# Reading a minibinder interface on CyaY

The surface this binder covers is mostly a face of β-sheet on CyaY, a gammaproteobacterial iron-sulfur cluster assembly protein. Isoleucine, alanine and tryptophan side chains lie there among glycines and polar residues, and the 69-residue minibinder rests its third helix across them.

Target sequence: MSLSNSQFHDLVDTTQINLEDIIDNSDVDIDIENSAGILTLTFENQHQLILSRQEPLKQLWLADRTGGFHFDYDSSQTAWYCAGTEQTLGQMLSDILLAHTQHNFDLSSL

Starting binder sequence: MPITREDLKELVKFHLKLAKEYGDYNDGNLKFARRLYRLGPSKLSPTERALARMYLELMYKYKKEEAQQ

Structure prediction before any mutation:
């Protein structure tokens, strides 16, 4: 069964809120901006990470300075999954945030 | 391949069409495409460029599929 439009947006919104909460509860200085459902993280060195969404594909998209990644929601894992890298969103974000901040974030809930 | 200003103009047109066909489902993407067009290809950050490539690949895939219909 495919996700409805509203289910898709609820899942993405929940993912973004959870990520923001984890970062906000940390001592790590990351600037967070959400504009029309597109979440931008800006690190101290001004590098960026952007999470956007594609409703027709029901995909969450992630881009950083190295490239872009497409995530499909996998209900059996209850996680966003990127087939190209064989990682969940939480796994990929933990790696990216570690590289930029030297802090290990537990993002397994995403 | 380098992103051109014409690529970004087509991207705005594409997402405007999607917003009209599906209501406001694509409002964030349209706003993002317009921002990229206003900046122009030489002013995109590396992250904006990566995301723009993702958007353009999808758009050109759809255009190719329409041309084959």
């Amino acid at each position: 069964m495919s996700l409805s439009n509203s289910q898709f947006h609820d899942l993405v919104d929940t993912t973004q809120i959870n990520l923001e909460d984890i970062i906000d509860n940390s001592d790590v200085d990351i600037d967070i901006e959400n504009s029309a459902g597109i979440l931008t993280l800006t690190f101290e060195n001004q590098h960026q990470l952007i999470l956007s969404r594609q409703e027709p594909l029901k995909q969450l998209w992630l881009a950083d300075r190295t490239g872009g990644f497409h995530f499909d929601y996998d209900s059996s894992q209850t996680a966003w999954y990127c087939a190209g890298t064989e990682q969940t969103l939480g796994q990929m974000l933990s790696d990216i945030l570690l590289a930029h901040t030297q802090h290990n974030f537990d993002l397994s809930s995403l | 391949m380098p992103i051109t200003r014409e690529d970004l103009k087509e991207l705005v047109k594409f997402h405007l069409k999607l917003a009209k066909e599906y209501g406001d489902y694509n409002d964030g993407n349209l706003k993002f495409a317009r921002r990229l067009y206003r900046l122009g290809p030489s002013k995109l950050s590396p992250t904006e460029r990566a995301l723009a490539r993702m958007y353009l690949e999808l758009m050109y895939k759809y255009k190719k599929e329409e041309a084959q219909q």

Every structure and outcome here is computed, and none is measured. Each variant is made from the working design, the best so far, and compared with it.

## 1. Position 51

The binder's Leu51, in helix 3, rests against the target's Ile50 and Ala63. Does swapping leucine 51 to glutamine impair binding?

Yes, predicted binding is impaired, and the variant cannot be placed reliably on the target. A polar amide probably suits this greasy patch poorly. Leu51 stays.

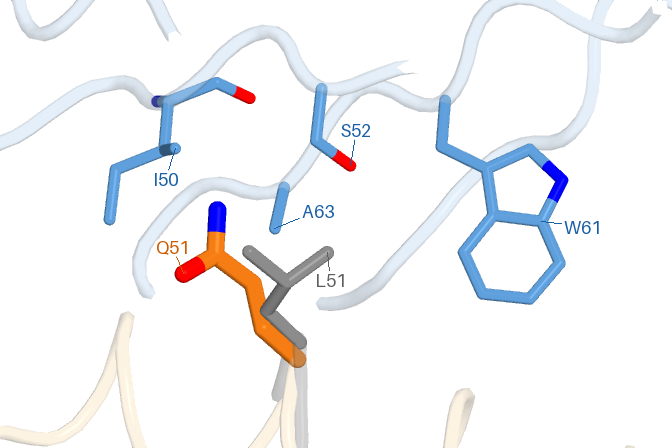
Leucine 51 to glutamine, laid onto the earlier pose near Ile50, Ser52, Trp61 and Ala63, with the old side chain gray, the new one orange and target residues blue. In every panel, a dashed line is a polar contact in that particular model; a bond that most other predictions lack is treated as absent in the text.

## 2. Positions 29 and 54

The binder's Asn29 hydrogen-bonds to the target's Gln54 and Arg53 backbone, while its Met54 lies against the target's Trp61, Gly68, Phe69 and His70. How would you class asparagine 29 to tryptophan with methionine 54 to phenylalanine: enhancing, reducing or neutral?

Strongly affinity-reducing, by prediction. No trustworthy pose emerges, and the pair is dropped. Either ring might crowd the interface, but their effects cannot be separated.

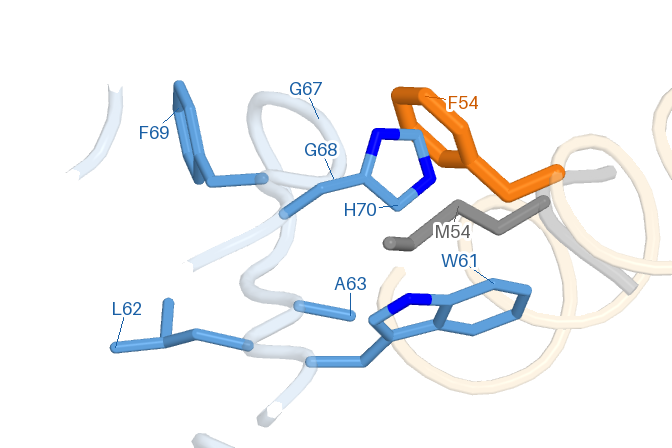
Methionine 54 to phenylalanine, laid onto the earlier pose near the target's Trp61, Gly68, Phe69 and His70.

## 3. Position 51

The binder's Leu51 still meets the target's Ile50 and Ala63. Is leucine 51 to tyrosine expected to raise or lower affinity?

It is expected to lower it, and the binder's placement becomes uncertain. A rigid ring with a polar tip may fit badly against this patch. The working design keeps leucine.

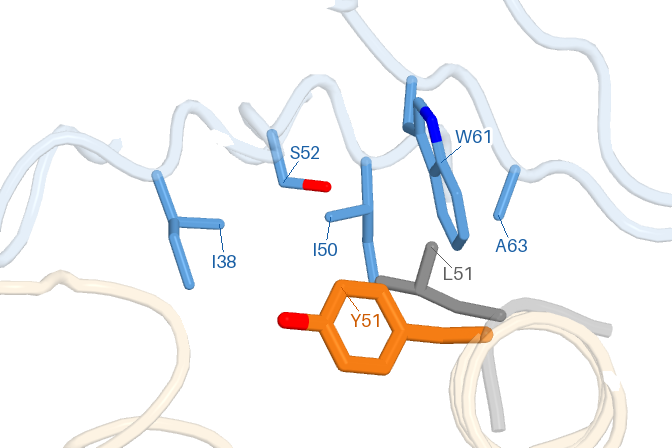
Leucine 51 to tyrosine, with the target's Ile38, Ile50, Ser52, Trp61 and Ala63.

## 4. Position 54

The binder's Met54 spans the target's Trp61 and the strand from Gly68 to His70. Is binding impaired by methionine 54 to tyrosine alone?

Yes, severely in the prediction, which yields no dependable pose. Methionine can bend to follow a surface, whereas an aromatic ring probably cannot settle here. The swap is discarded.

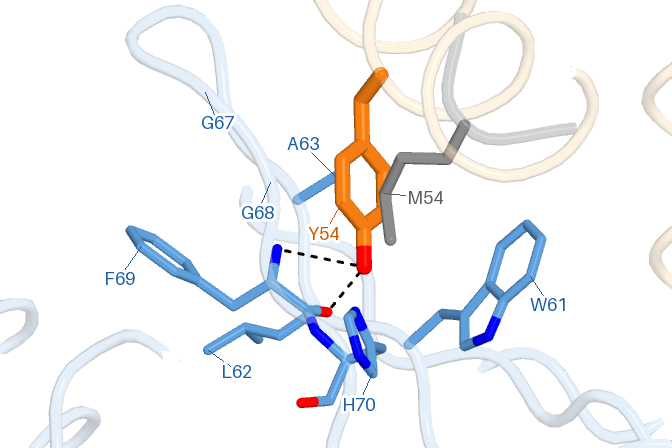
Methionine 54 to tyrosine, with the target's Trp61 to Ala63 and Gly67 to His70.

## 5. Position 45

The binder's Ser45, in the loop before helix 3, hydrogen-bonds to the target's Gln48. Is serine 45 to threonine enhancing, reducing or neutral?

It is predicted to enhance affinity. Threonine keeps the hydrogen bond, and elsewhere the binder's Tyr22 comes against the target's Pro56. The added methyl group may steady the loop while leaving the hydroxyl available. Thr45 joins the working design.

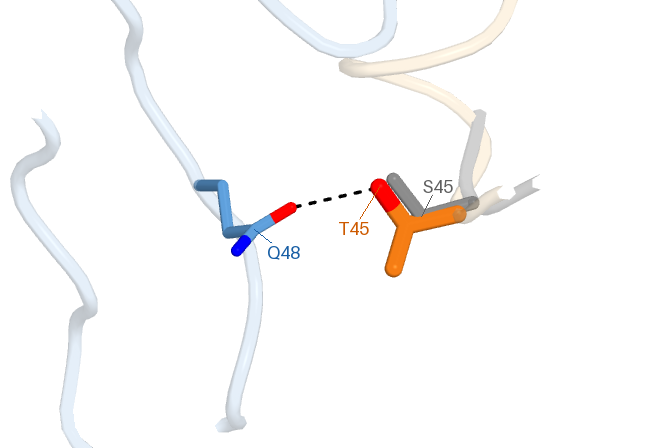
Serine 45 to threonine, beside the target's Gln48.

## 6. Positions 26 and 47

The binder's Asn26 touches the target's Arg53 and makes a backbone hydrogen bond to its Glu55. The binder's Thr47 hydrogen-bonds to the backbone of the target's Gln48 and Arg65 and nestles among Gln48, Ile50, Ala63 and Asp64. Should asparagine 26 to tyrosine with threonine 47 to histidine strengthen or weaken binding?

The pair is expected to weaken it and is set aside. The pose shifts: Tyr26 holds no lasting contact, and the new histidine only grazes the target's Glu33, Thr40 and Gln48. Binder helix 1 gains contacts with the target's Gln54, Leu57 and Trp61, but binder Thr45, Pro46 and Ala50 lose theirs. Histidine may be too large for threonine's niche, though either swap could be responsible.

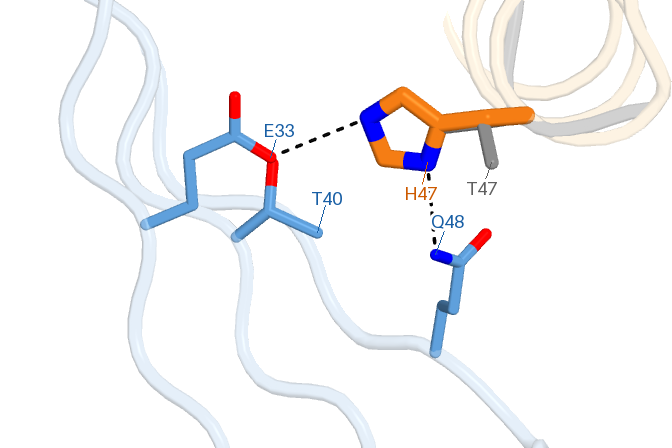
Threonine 47 to histidine, with the old binder laid onto the new pose near the target's Glu33, Thr40 and Gln48.

## 7. Position 46

The binder's Pro46, early in helix 3, leans on the target's Arg65. Does proline 46 to tryptophan harm binding?

Yes, the predicted loss is large. Tryptophan scarcely reaches the arginine, and its bulk may be hard to accommodate at this end of the helix. Pro46 remains.

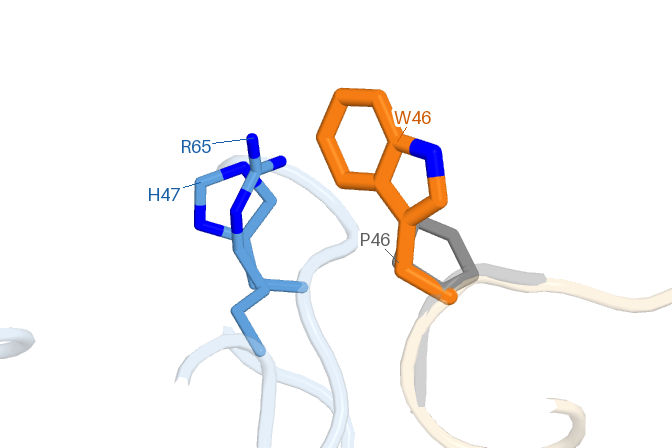
Proline 46 to tryptophan, near the target's His47 and Arg65.

## 8. Position 58

Farther along helix 3, the binder's Leu58 contacts the target's Gln54, Leu57 and Trp61. Where does leucine 58 to alanine belong: enhancing, reducing or neutral?

It is computed to reduce affinity. Alanine reaches only Trp61, and the binder's Tyr22 leaves the target's Pro56. The shorter side chain probably leaves hydrophobic surface uncovered, so Leu58 is retained.

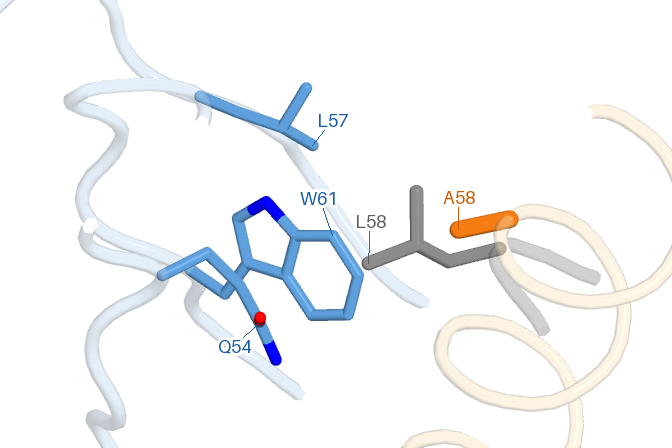
Leucine 58 to alanine, with the target's Gln54, Leu57 and Trp61.

## 9. Position 18

The binder's Leu18, in helix 1, touches the target's Pro56. Would you expect leucine 18 to isoleucine to raise or lower affinity?

The prediction is that it raises it, and Ile18 is carried forward. Yet isoleucine makes no consistent contact with the target, so the contacts do not explain the gain.

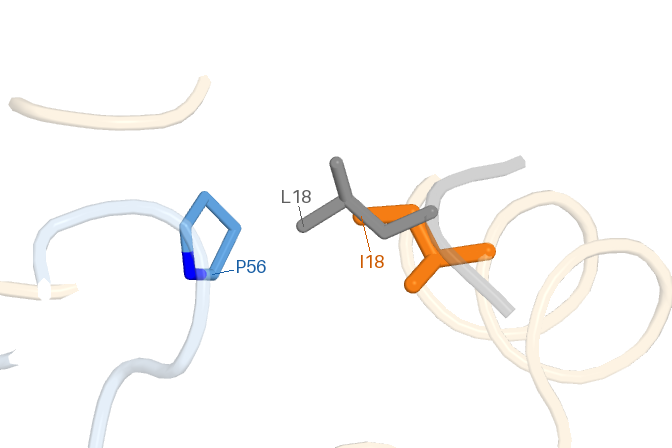
Leucine 18 to isoleucine, near the target's Pro56.

## 10. Positions 47 and 51

The binder's Thr47 hydrogen-bonds to the backbone of the target's Gln48 and Arg65 and touches Gln48 through Ile50, Ala63 and Asp64. The binder's Leu51 covers the target's Ile50 and Ala63. Is binding impaired by threonine 47 to alanine with leucine 51 to methionine?

Not at all; predicted binding is enhanced, and both swaps enter the working design. Ala47 gives up the hydrogen bonds but still fits against the target's Gln48, Ile50 and Asp64. Met51 keeps leucine's partners and extends to the target's Ser52, Trp61 and Leu62.

Nearby, binder Glu48 now meets target Ile50, and binder Tyr55 rests on target Ser52. Binder Tyr25 and Leu58 lose touch with target His9 and Gln54, respectively. Flexible, nonpolar methionine may fill the patch as glutamine and tyrosine could not, but neither swap can take the credit alone.

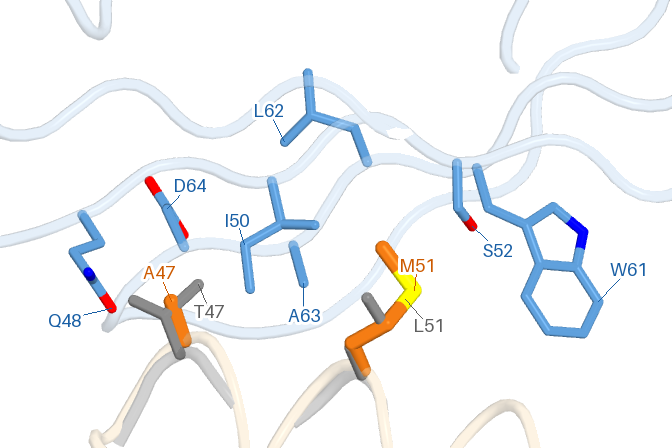
Threonine 47 to alanine and leucine 51 to methionine, with the target's Gln48, Ile50, Ser52 and Trp61 to Asp64.

## 11. Positions 15 and 59

Neither His15 in the binder's helix 1 nor Met59 in its helix 3 has a regular partner on the target. Is histidine 15 to glutamine with methionine 59 to tyrosine enhancing, reducing or neutral?

Affinity-reducing, according to the prediction. Gln15 just brushes the target's Gln54, Tyr59 finds no lasting partner, and the binder's Tyr55 no longer lies against the target's Ser52. The effect may be indirect, and neither swap is kept.

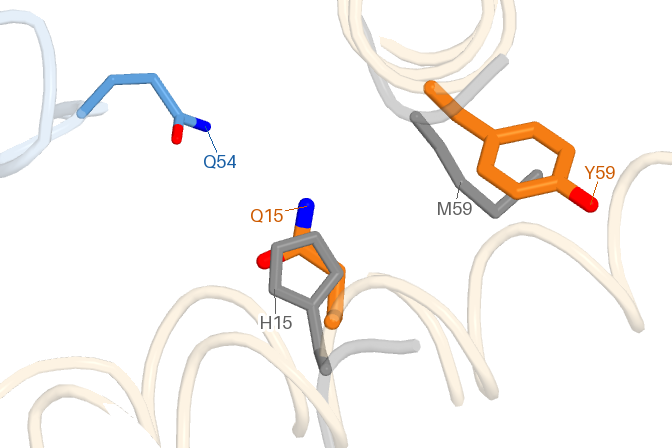
Histidine 15 to glutamine and methionine 59 to tyrosine, with the target's Gln54.

## 12. Position 46

The binder's Pro46 still sits against the target's Arg65. Is proline 46 to glutamate expected to help or hurt binding?

It is expected to do neither. Glutamate keeps the contact and adds a salt bridge to the arginine, but such pairs often gain little when water competes for the charges. Proline stays, though it seems replaceable.

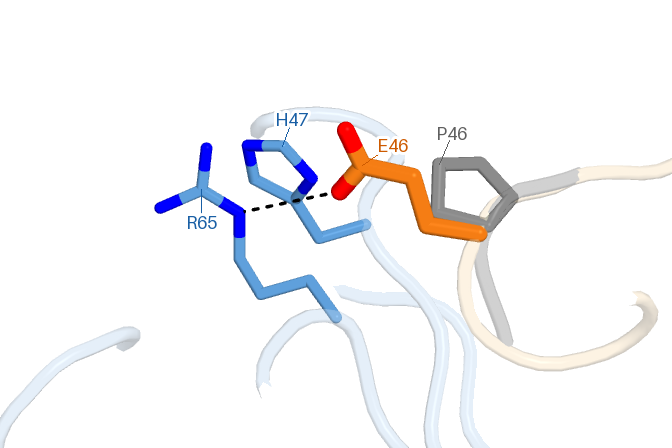
Proline 46 to glutamate, near the target's His47 and Arg65.

## 13. Positions 47 and 54

The binder's Ala47 touches the target's Gln48, Ile50 and Asp64, and its Met54 touches the target's Trp61, Gly68 and His70. Does binding suffer from alanine 47 to threonine with methionine 54 to leucine?

Yes, modelled binding weakens, and the pair is dropped. Threonine recovers its hydrogen bonds to the target's backbone, and leucine keeps methionine's partners. However, binder Glu48 and Tyr55 lose their packing against target Ile50 and Ser52. Either swap may seat the helix less snugly, a cost that the restored bonds do not appear to repay.

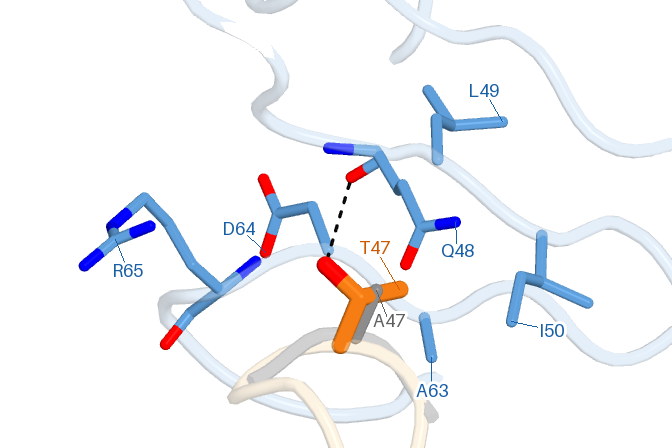
Alanine 47 to threonine, with the target's Gln48 to Ile50 and Ala63 to Arg65.

## 14. Positions 15 and 20

The binder's His15 and Lys20, both in helix 1, make no persistent contact with the target. How would you class histidine 15 to glutamine with lysine 20 to glutamate?

Affinity-neutral, as computed, so the working design stands. Both new residues stay clear of the target, although binder Tyr25 regains target His9. The tolerance of Gln15 here hints that Tyr59 caused the loss in variant 11, without proving it.

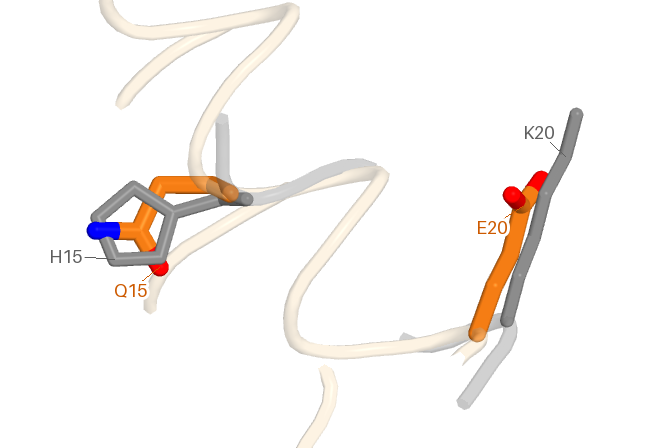
Histidine 15 to glutamine and lysine 20 to glutamate, with no target residue close enough to draw.

## 15. Positions 5 and 22

In the working design, the binder's Arg5 and Tyr22, also in helix 1, have no stable hold on the target. Should arginine 5 to glutamate with tyrosine 22 to isoleucine raise or lower affinity?

Neither is expected, and the swaps are not adopted. The new side chains also miss the target, which probably explains why the changes in charge and shape matter so little.

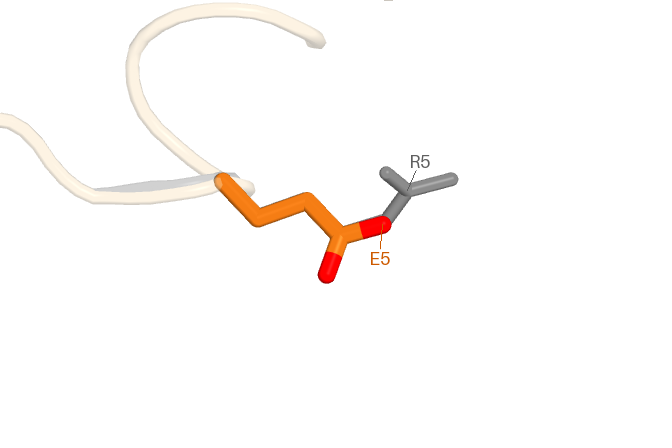
Arginine 5 to glutamate, with no target residue near enough to show.

## 16. Position 55

The binder's Tyr55, in helix 3, hydrogen-bonds to the target's Ser52 and Gln54 and lies against Ser52 and Trp61. Is binding impaired by tyrosine 55 to phenylalanine?

Yes, in the prediction. The ring still meets Trp61, but the hydrogen bonds vanish with the hydroxyl, which suggests that they matter. Binder Glu48 and Met51 also lose target Ile50 and Leu62, respectively, while binder Tyr22 picks up target Glu55. Tyrosine stays.

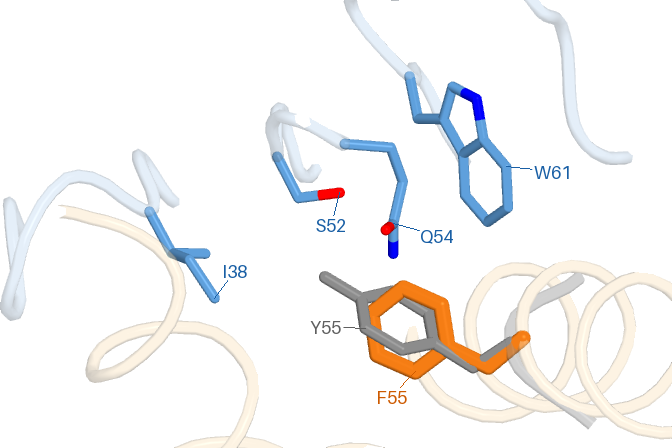
Tyrosine 55 to phenylalanine, with the target's Ile38, Ser52, Gln54 and Trp61.

## 17. Position 55

The binder's Tyr55 again starts out linking the target's Ser52, Gln54 and Trp61. Is tyrosine 55 to histidine enhancing, reducing or neutral?

It is predicted to reduce affinity and is not kept. Histidine retains the bond to Gln54 and the contact with Trp61, and binder Tyr22 returns to target Pro56, but the link to Ser52 is gone. Tyrosine probably suits this site because it is both long enough and polar enough to engage that serine.

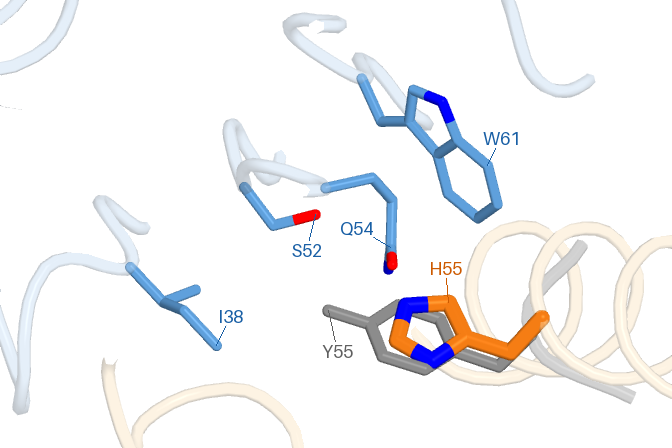
Tyrosine 55 to histidine, with the target's Ile38, Ser52, Gln54 and Trp61.

## What this surface asks of a binder

The best design overall is variant 10, which carries Ile18, Thr45, Ala47 and Met51. Its predicted binding is far better than that of the starting design, and its interface is modelled with confidence.

Final binder sequence: MPITREDLKELVKFHLKIAKEYGDYNDGNLKFARRLYRLGPSKLTPAERAMARMYLELMYKYKKEEAQQ

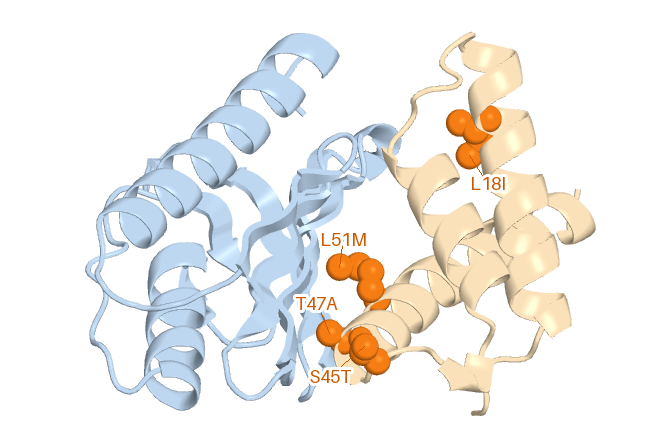
The final complex, with the target pale blue, the binder pale orange and the side chains that differ from the start as orange spheres.

The predictions favor an interface carried by helix 3, with binder Met51, Met54, Tyr55 and Leu58 gathered around the target's Trp61. Binder positions 51 and 54 seem to want flexible, nonpolar side chains, with the caveat that Met51 wins only in company with the small Ala47. Position 55 prefers tyrosine, whose hydroxyl reaches the target's Ser52 and Gln54, and position 58 prefers the reach of leucine to alanine.

At the edges, the predictions favor binder Thr45 bonded to the target's Gln48, accept proline or glutamate at binder position 46 beside the target's Arg65, and prefer Ile18 for unclear reasons. Binder Asn29 and Phe32 hold the target's Gln54 and Ile38, though neither is tested alone.

They argue against aromatic rings at binder positions 46, 51 and 54, glutamine at 51, and trimming the side chains at 55 or 58. An added hydrogen bond or salt bridge is no guarantee of better predicted binding here, and a close fit of helix 3 against the sheet appears to count for more.